Mutating a minibinder against a fungal thioesterase-like protein

The target is a fluoroacetyl-CoA-specific thioesterase-like domain-containing protein from leotiomyceta, and the sequence may cover only one of its domains.

Target sequence: MSKPDPQLNSTITATFTVRPNDLASAISPDPNDRFPAVFSTSRLVALMEIASARLLEPCLSPGQLSVGVRIDVTHSAPTPEGTEVTAEAKFVGREGKLFVFEVIARDPAGEIGRARHERAIINVERLENAARKRILEGERVPRQGEL

The starting design, a 94-residue minibinder: DEEEEEEVQRKSLLTMLHLMSQLANGKSSKEVKKIARELFGKLDKKFSSFFKLRLRFKKVKYPEDNKEYLQIEVTVYDKNGDKLMSMSFSQLEK

Backbone model:
Amino acid sequence: MSKPDPQLNSTITATFTVRPNDLASAISPDPNDRFPAVFSTSRLVALMEIASARLLEPCLSPGQLSVGVRIDVTHSAPTPEGTEVTAEAKFVGREGKLFVFEVIARDPAGEIGRARHERAIINVERLENAARKRILEGERVPRQGEL
Amino acid sequence: DEEEEEEVQRKSLLTMLHLMSQLANGKSSKEVKKIARELFGKLDKKFSSFFKLRLRFKKVKYPEDNKEYLQIEVTVYDKNGDKLMSMSFSQLEK
């Protein structure tokens, strides 16, 4: 039996504390790539995806997960390490097979970012197999003159 | 261990809150409040070893259509009183 969608305008919040690995200064293993020691945009995006995915958890059948397809994010304020961040995802509808979310992130000083985010529900085994095939088959080159 | 068990219970609670929203869908505001209160009482008791829950009803108006909605919000706290998450859903007042 198929699982119903989330109710329109339902929300979930998730609360996270900014860790050292969540800072922009932790993005690159190369020390010549320098970034400030504030909450990174990449980790903000990750937390927004996590909140949105949690709203979809009850809608998953066995063998399924959701994956992000699109995110349009604004990161408007810096947050220091050790600070609590809340991500609030709201389900706002479907576009075809995609589930659409509006996400707002806040720290104690207010809004720090917002996004429109789209996710698809997928079969995990099929997706992971397709990913491997793309790389393995795309790299194969027949030898010239071997005949 | 204790963090892994709490995560299992959190996912179970989220599923039951989702079911609450589905059962309430399309009902009158009076019926929605009745459904929410009855299920909340059962959920609060069921999960009392892990979480403290709070149920709230709010009237909200969205700028897009300027209509009043009944919002049902359940907030989840851990044993230390820290907020873990909240979930809400809204329906047009009727």

The binder's third strand runs alongside a target strand, with backbone hydrogen bonds joining its Ser86 and Ser88 to the target's Thr13 and Thr11. Nearby, binder Met85 rests on target Ile12. From the binder's first helix, Arg10 forms a salt bridge with target Glu57, while Leu14 and His18 lie against target Pro58.

All structures and binding changes here are computed by a predictive model, and none is measured. Each candidate is made from the working design, the best so far, and compared with it.

Candidate 1. The S90E change seems to hurt predicted binding. Binder Ser90, on the third strand, only grazes target Gln7, Leu8 and Asn9, and with glutamate the model cannot place the binder reliably. A longer, charged side chain may fit poorly beside these uncharged residues.

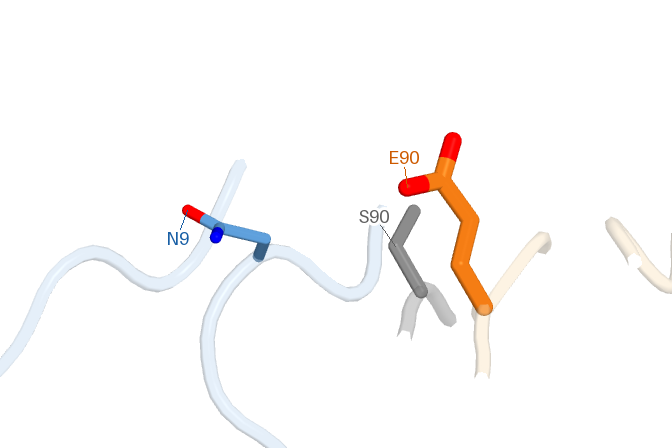
S90E near target Asn9, with the old side chain in gray, the new one in orange and target residues in blue. Each close-up shows one of several predicted models, with close polar atoms joined by dashes; the discussion ignores those that don't recur across predictions.

Candidate 2. For the R10E variant, the predicted strength of binding shrinks. Binder Arg10 pairs with target Glu57, although it also sits near the positive target Arg54. The variant has no dependable docking, plausibly because reversing the charge turns attraction to Glu57 into repulsion.

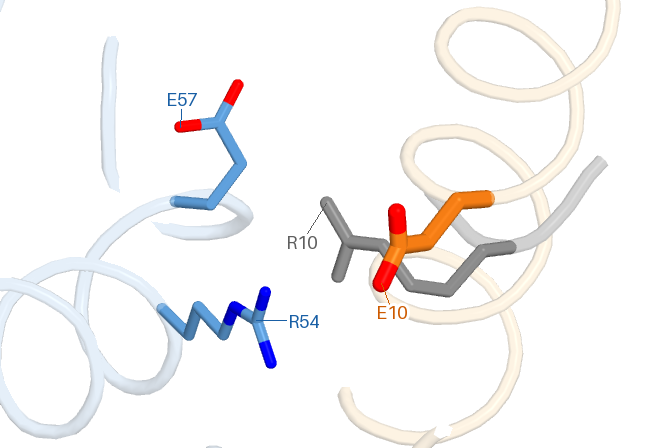
R10E with target Arg54 and Glu57.

Candidate 3. For the binder carrying N25L, the modelled association is favored over that of the working design. Asn25, in a binder loop, hardly reaches target Gln7, whereas leucine settles against it. Glutamine has a polar tip but a hydrocarbon stem, which leucine may cover well. The gain comes despite binder Glu7 now lying near the like-charged target Glu57. N25L is carried forward.

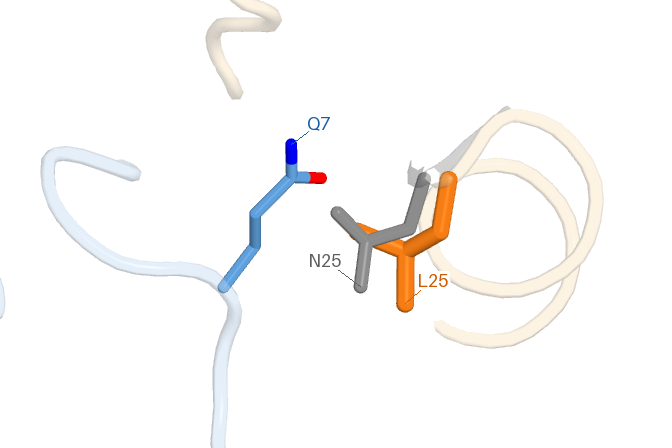
N25L beside target Gln7.

Candidate 4. If we introduce R10E+L14T, we see much looser predicted binding. The binder gives up both Arg10's salt bridge to target Glu57 and Leu14's contact with target Ile12, and its placement becomes uncertain. R10E was already unfavorable alone, and the shorter, more polar threonine may add to the cost.

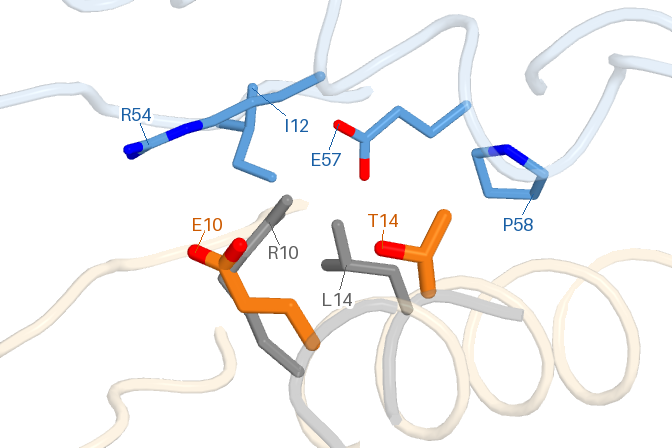
R10E+L14T laid onto the earlier design's pose, with target Ile12, Arg54, Glu57 and Pro58.

Candidate 5. The L25H+Y62V mutant is expected to bind far less avidly than the working design. Binder loop residues Leu25 and Tyr62 had rested on target Gln7 and Asn9, and no convincing complex emerges without them. Histidine is more polar than leucine and valine much shorter than tyrosine, so either could be responsible.

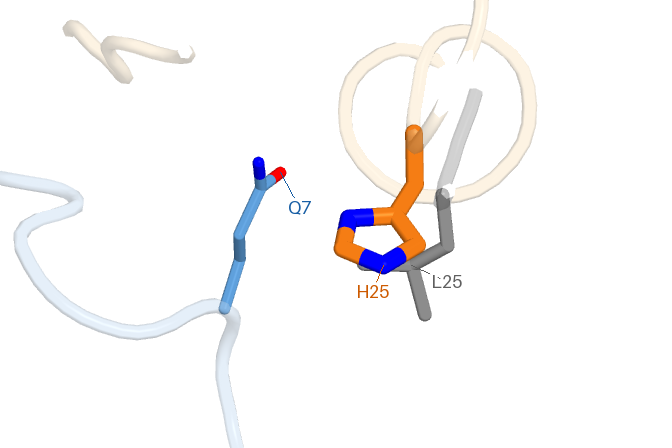
L25H beside target Gln7.

Candidate 6. The M85F+M87Y change seems to help predicted binding greatly. Both methionines, on the binder's third strand, touched target Ile12. Phe85 keeps that contact and Tyr87 reaches target Leu55, while binder Leu14 regains contact with target Glu57 and Pro58. Broad, rigid rings probably cover this hydrophobic patch better than flexible methionines, though their separate shares are unknown. Both mutations join the working design.

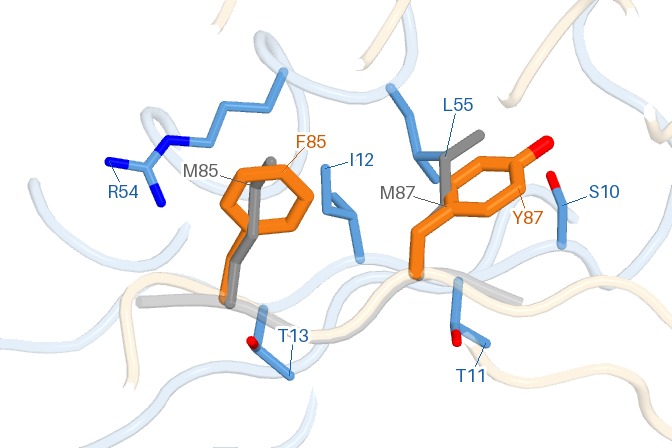
M85F+M87Y among target residues including Ile12, Arg54 and Leu55.

Candidate 7. For the L14N variant, the computed strength of binding falls sharply. Leu14, on the binder's first helix, nestles among target Ile12, Arg54, Glu57 and Pro58. Asparagine trades this packing for a hydrogen bond to Glu57, and binder Tyr87 picks up target Ser10. In these surroundings, the new contacts apparently fail to repay the lost nonpolar burial.

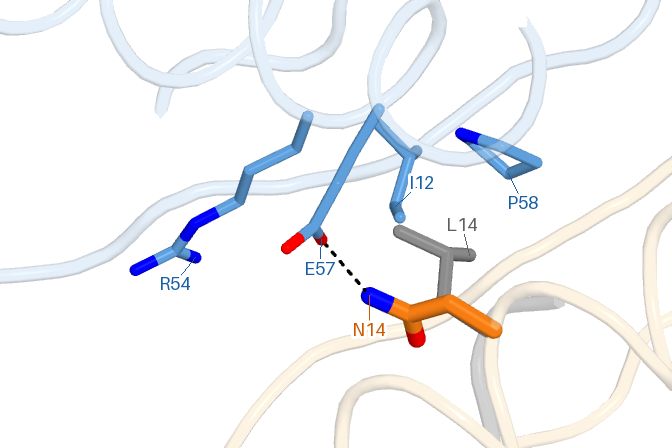
L14N with target Ile12, Arg54, Glu57 and Pro58.

Candidate 8. For the binder carrying F85Q, the predicted association is strongly disfavored relative to the working design. Binder Phe85 covers target Ile12, and with glutamine the model finds no trustworthy arrangement. An amide gains little from an isoleucine, so this position likely needs a hydrophobic side chain.

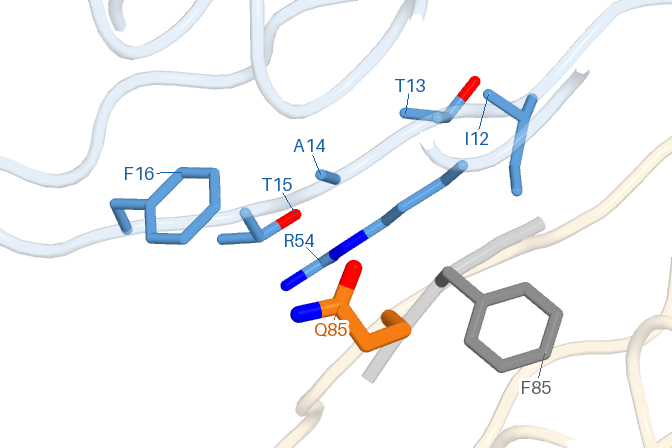
F85Q beside the target stretch from Ile12 to Phe16, and Arg54.

Candidate 9. If we introduce T75S+L84V, the model gives us looser binding. Binder position 75, on the second strand, stays clear of the target. At position 84, leucine skims target Arg54, and valine skims Arg54 and Thr15. Elsewhere, binder Lys11 and Tyr87 gain contact with target Glu57 and Ser10, but binder Leu14 leaves target Ile12 and Pro58. The cost may therefore be indirect.

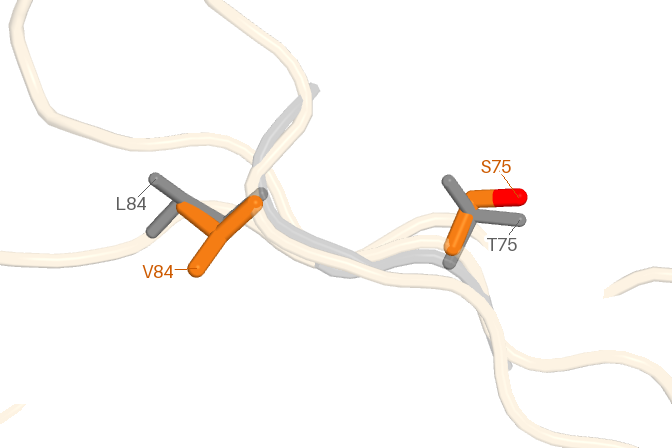
T75S+L84V, with no target residue close enough to be drawn.

Candidate 10. The S88L mutant is predicted to bind less avidly than the working design. Binder Ser88 bonds to target Thr11 through both backbone and side chain. Leucine preserves the backbone pairing but has no hydroxyl to offer, and binder Leu14 again loses target Ile12 and Pro58. A small polar residue appears better suited to this spot.

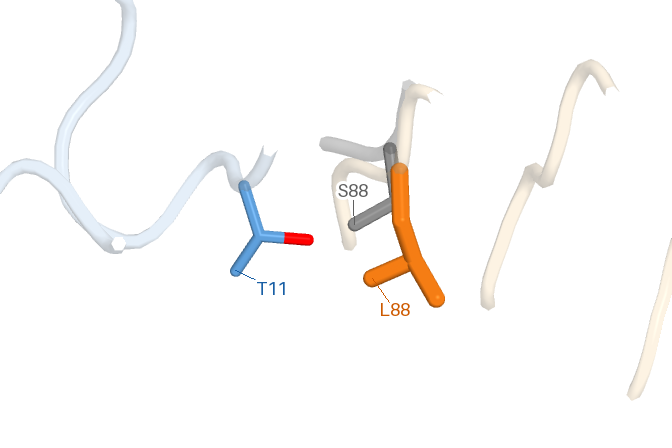
S88L opposite target Thr11.

Candidate 11. The S21P+E64Q+F85D change seems to hurt badly in the prediction. Binder Ser21 had rested against target Gln7 and Phe85 against target Ile12, while Glu64, in a binder loop, lay near target Glu102. The variant cannot be docked with confidence. Proline can disrupt the first helix and aspartate puts a charge against a hydrophobic residue, and either might outweigh any relief from neutralizing Glu64.

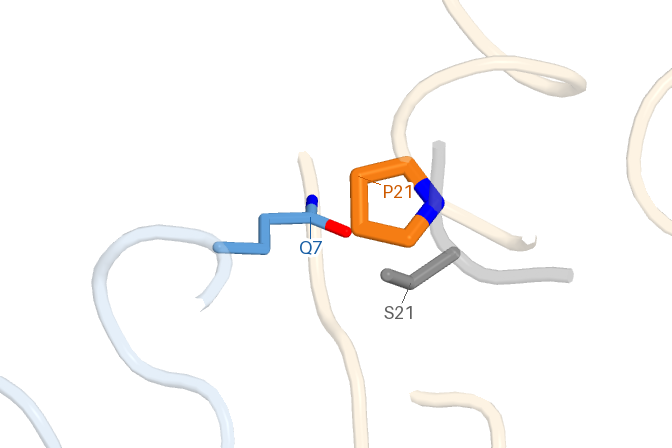
S21P laid onto the earlier design's pose, beside target Gln7.

Candidate 12. For the H18L+Y62L+Y87R variant, the expected strength of binding drops steeply. Binder His18 had hydrogen-bonded to the backbone of target Pro4 and touched Pro58, while binder Tyr62 and Tyr87 met target Asn9 and Leu55. With these rings gone, the binding position is unresolved. Arginine looks a poor partner for Leu55, but no mutation here can be blamed alone.

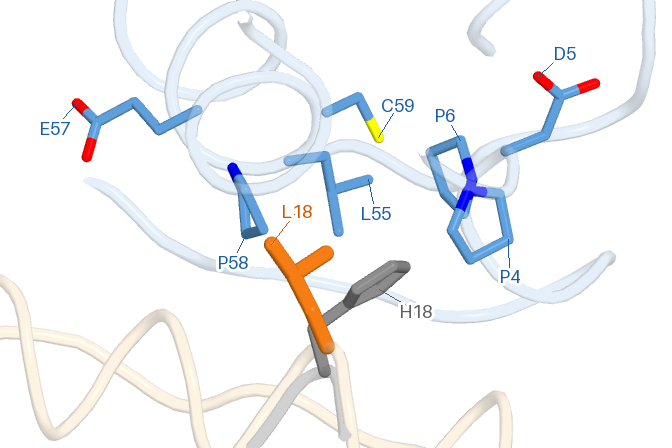
H18L laid onto the earlier design's pose, with target residues including Pro4, Pro58 and Cys59.

Candidate 13. For the binder carrying L14N+H18F+S90P, the computed association is favored over that of the working design. Binder Asn14 gives up leucine's contact with target Ile12, but hydrogen-bonds to Glu57 and the backbone of Arg54 while still touching Pro58. Binder Phe18 replaces histidine's hydrogen bond with nonpolar contact across target Pro4, Pro58 and Cys59. Binder Pro90 exchanges serine's hydrogen bond to target Gln7 for a seat against Asn9. L14N was very costly alone, so its new neighbors may position it better, or may simply outweigh it. All three are carried forward.

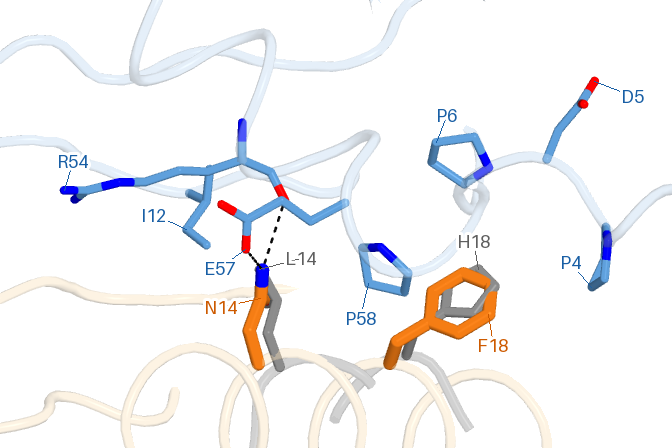
L14N+H18F with target residues including Pro4, Arg54, Glu57 and Pro58.

Candidate 14. If we introduce F50Y+D82K, the prediction is for much looser binding. Both positions lie in binder loops. Position 50 has no lasting target contact before or after, and Lys82, unlike the aspartate, just brushes target Thr17 and Glu84. These contacts do not explain the loss.

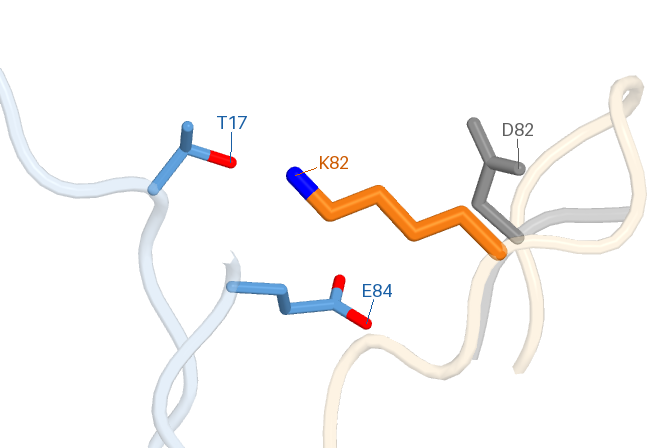
D82K near target Thr17 and Glu84.

Candidate 15. The K11M mutant should, by the model, bind far less avidly than the working design. Lys11, on the binder's first helix, makes only glancing contact with target Glu57, yet methionine leaves the docking in doubt. Charges act at a distance, so the lysine may help attract Glu57 without pressing against it.

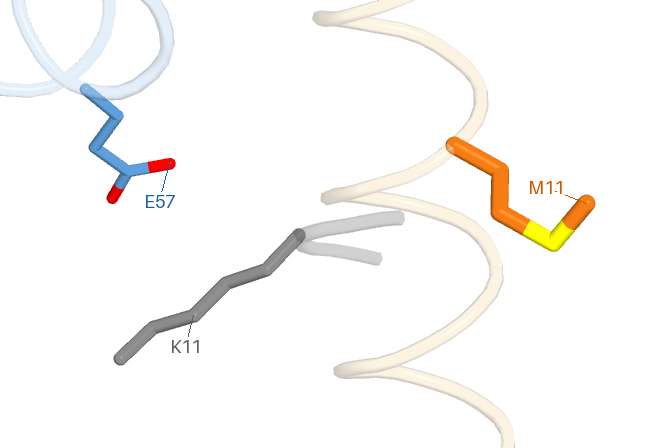
K11M laid onto the earlier design's pose, near target Glu57.

Candidate 16. The S49K change seems to do nothing to predicted binding. Neither serine nor lysine engages the target from this binder loop, and binder Phe89 loses its contact with target Gln7 at no evident cost. The working design stays as it is.

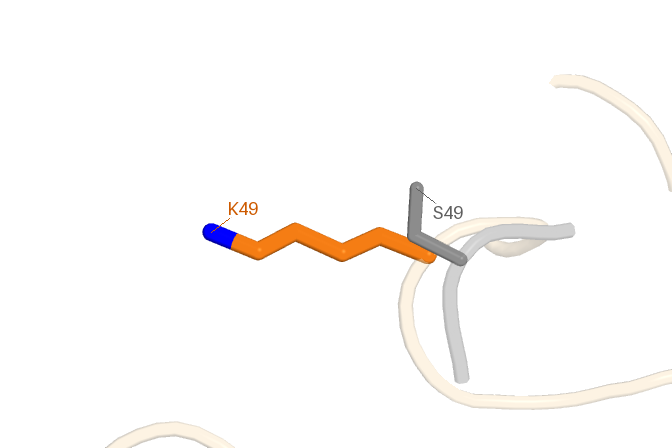
S49K, with no target residue close enough to be drawn.

Candidate 17. For the L25Q+Y62H variant, the modelled strength of binding shrinks greatly. Binder Leu25 and Tyr62 had leaned on target Gln7 and Asn9, but neither replacement holds onto the target. The binder shifts, and its Tyr87 leaves target Leu55. Together with candidate 5, this suggests that one or both loop contacts help anchor the binder.

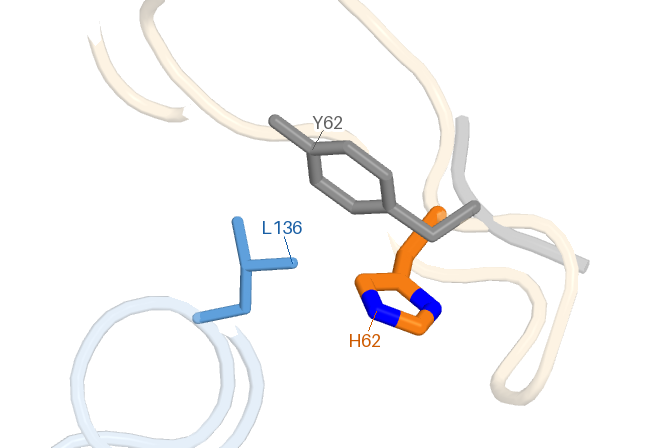
Y62H near target Leu136, with the old binder laid onto the new pose.

Candidate 18. For the binder carrying D82K, the predicted association is on par with that of the working design. Binder Asp82 had no stable target contact, and lysine forms a salt bridge with target Glu84. Water competes for exposed charges, which may be why this brings no gain. The loss in candidate 14 thus points to F50Y, alone or in combination. D82K is not kept.

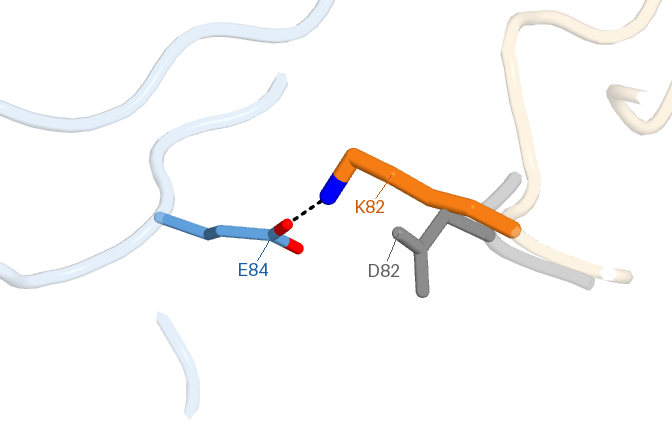
D82K with target Glu84.

The best design overall is candidate 13, which carries L14N+H18F+N25L+M85F+M87Y+S90P relative to the start. Its interface is modelled with confidence, and its predicted binding is far better than the starting design's.

Final sequence: DEEEEEEVQRKSLNTMLFLMSQLALGKSSKEVKKIARELFGKLDKKFSSFFKLRLRFKKVKYPEDNKEYLQIEVTVYDKNGDKLFSYSFPQLEK

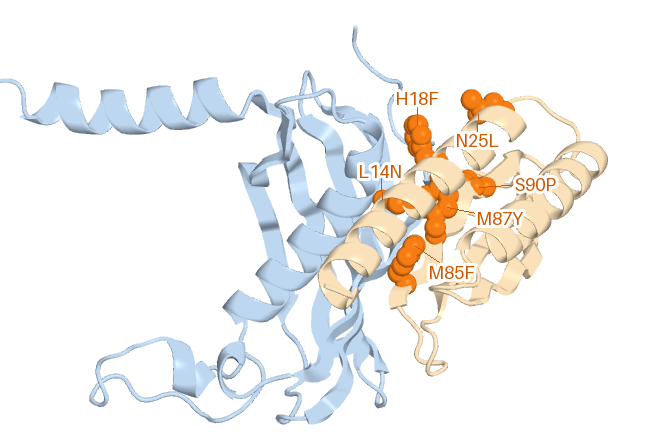
The whole final complex, with the target in pale blue, the binder in pale orange and side chains that differ from the start as orange spheres.

The predictions favor a binder that pairs its strand with target Thr11 and Thr13 through positions 88 and 86, keeping a small hydroxyl side chain at 88. Beside this pairing, they favor aromatic residues at binder positions 85 and 87 to cover target Ile12 and Leu55. Around target Gln7 and Asn9, the preferred set is the binder's Ser21, Leu25, Tyr62, Phe89 and Pro90, with leucine at 25 the only one shown to help on its own.

On the binder's helix, the predictions favor positive residues at 10 and 11 near target Glu57. Phenylalanine at 18, against target Pro4, Pro58 and Cys59, and a hydrogen-bonding asparagine at 14 are supported only as a package with Pro90. Without those partners, leucine is much the better choice at 14.

The choices to avoid, by the same predictions, are glutamate at binder position 10 or 90, a polar residue at 85, leucine at 88, methionine at 11, and replacing Leu25 and Tyr62 together. Phe50 is also best left alone, although it lies outside the interface, and added lysines at 49 or 82 offer no computed benefit.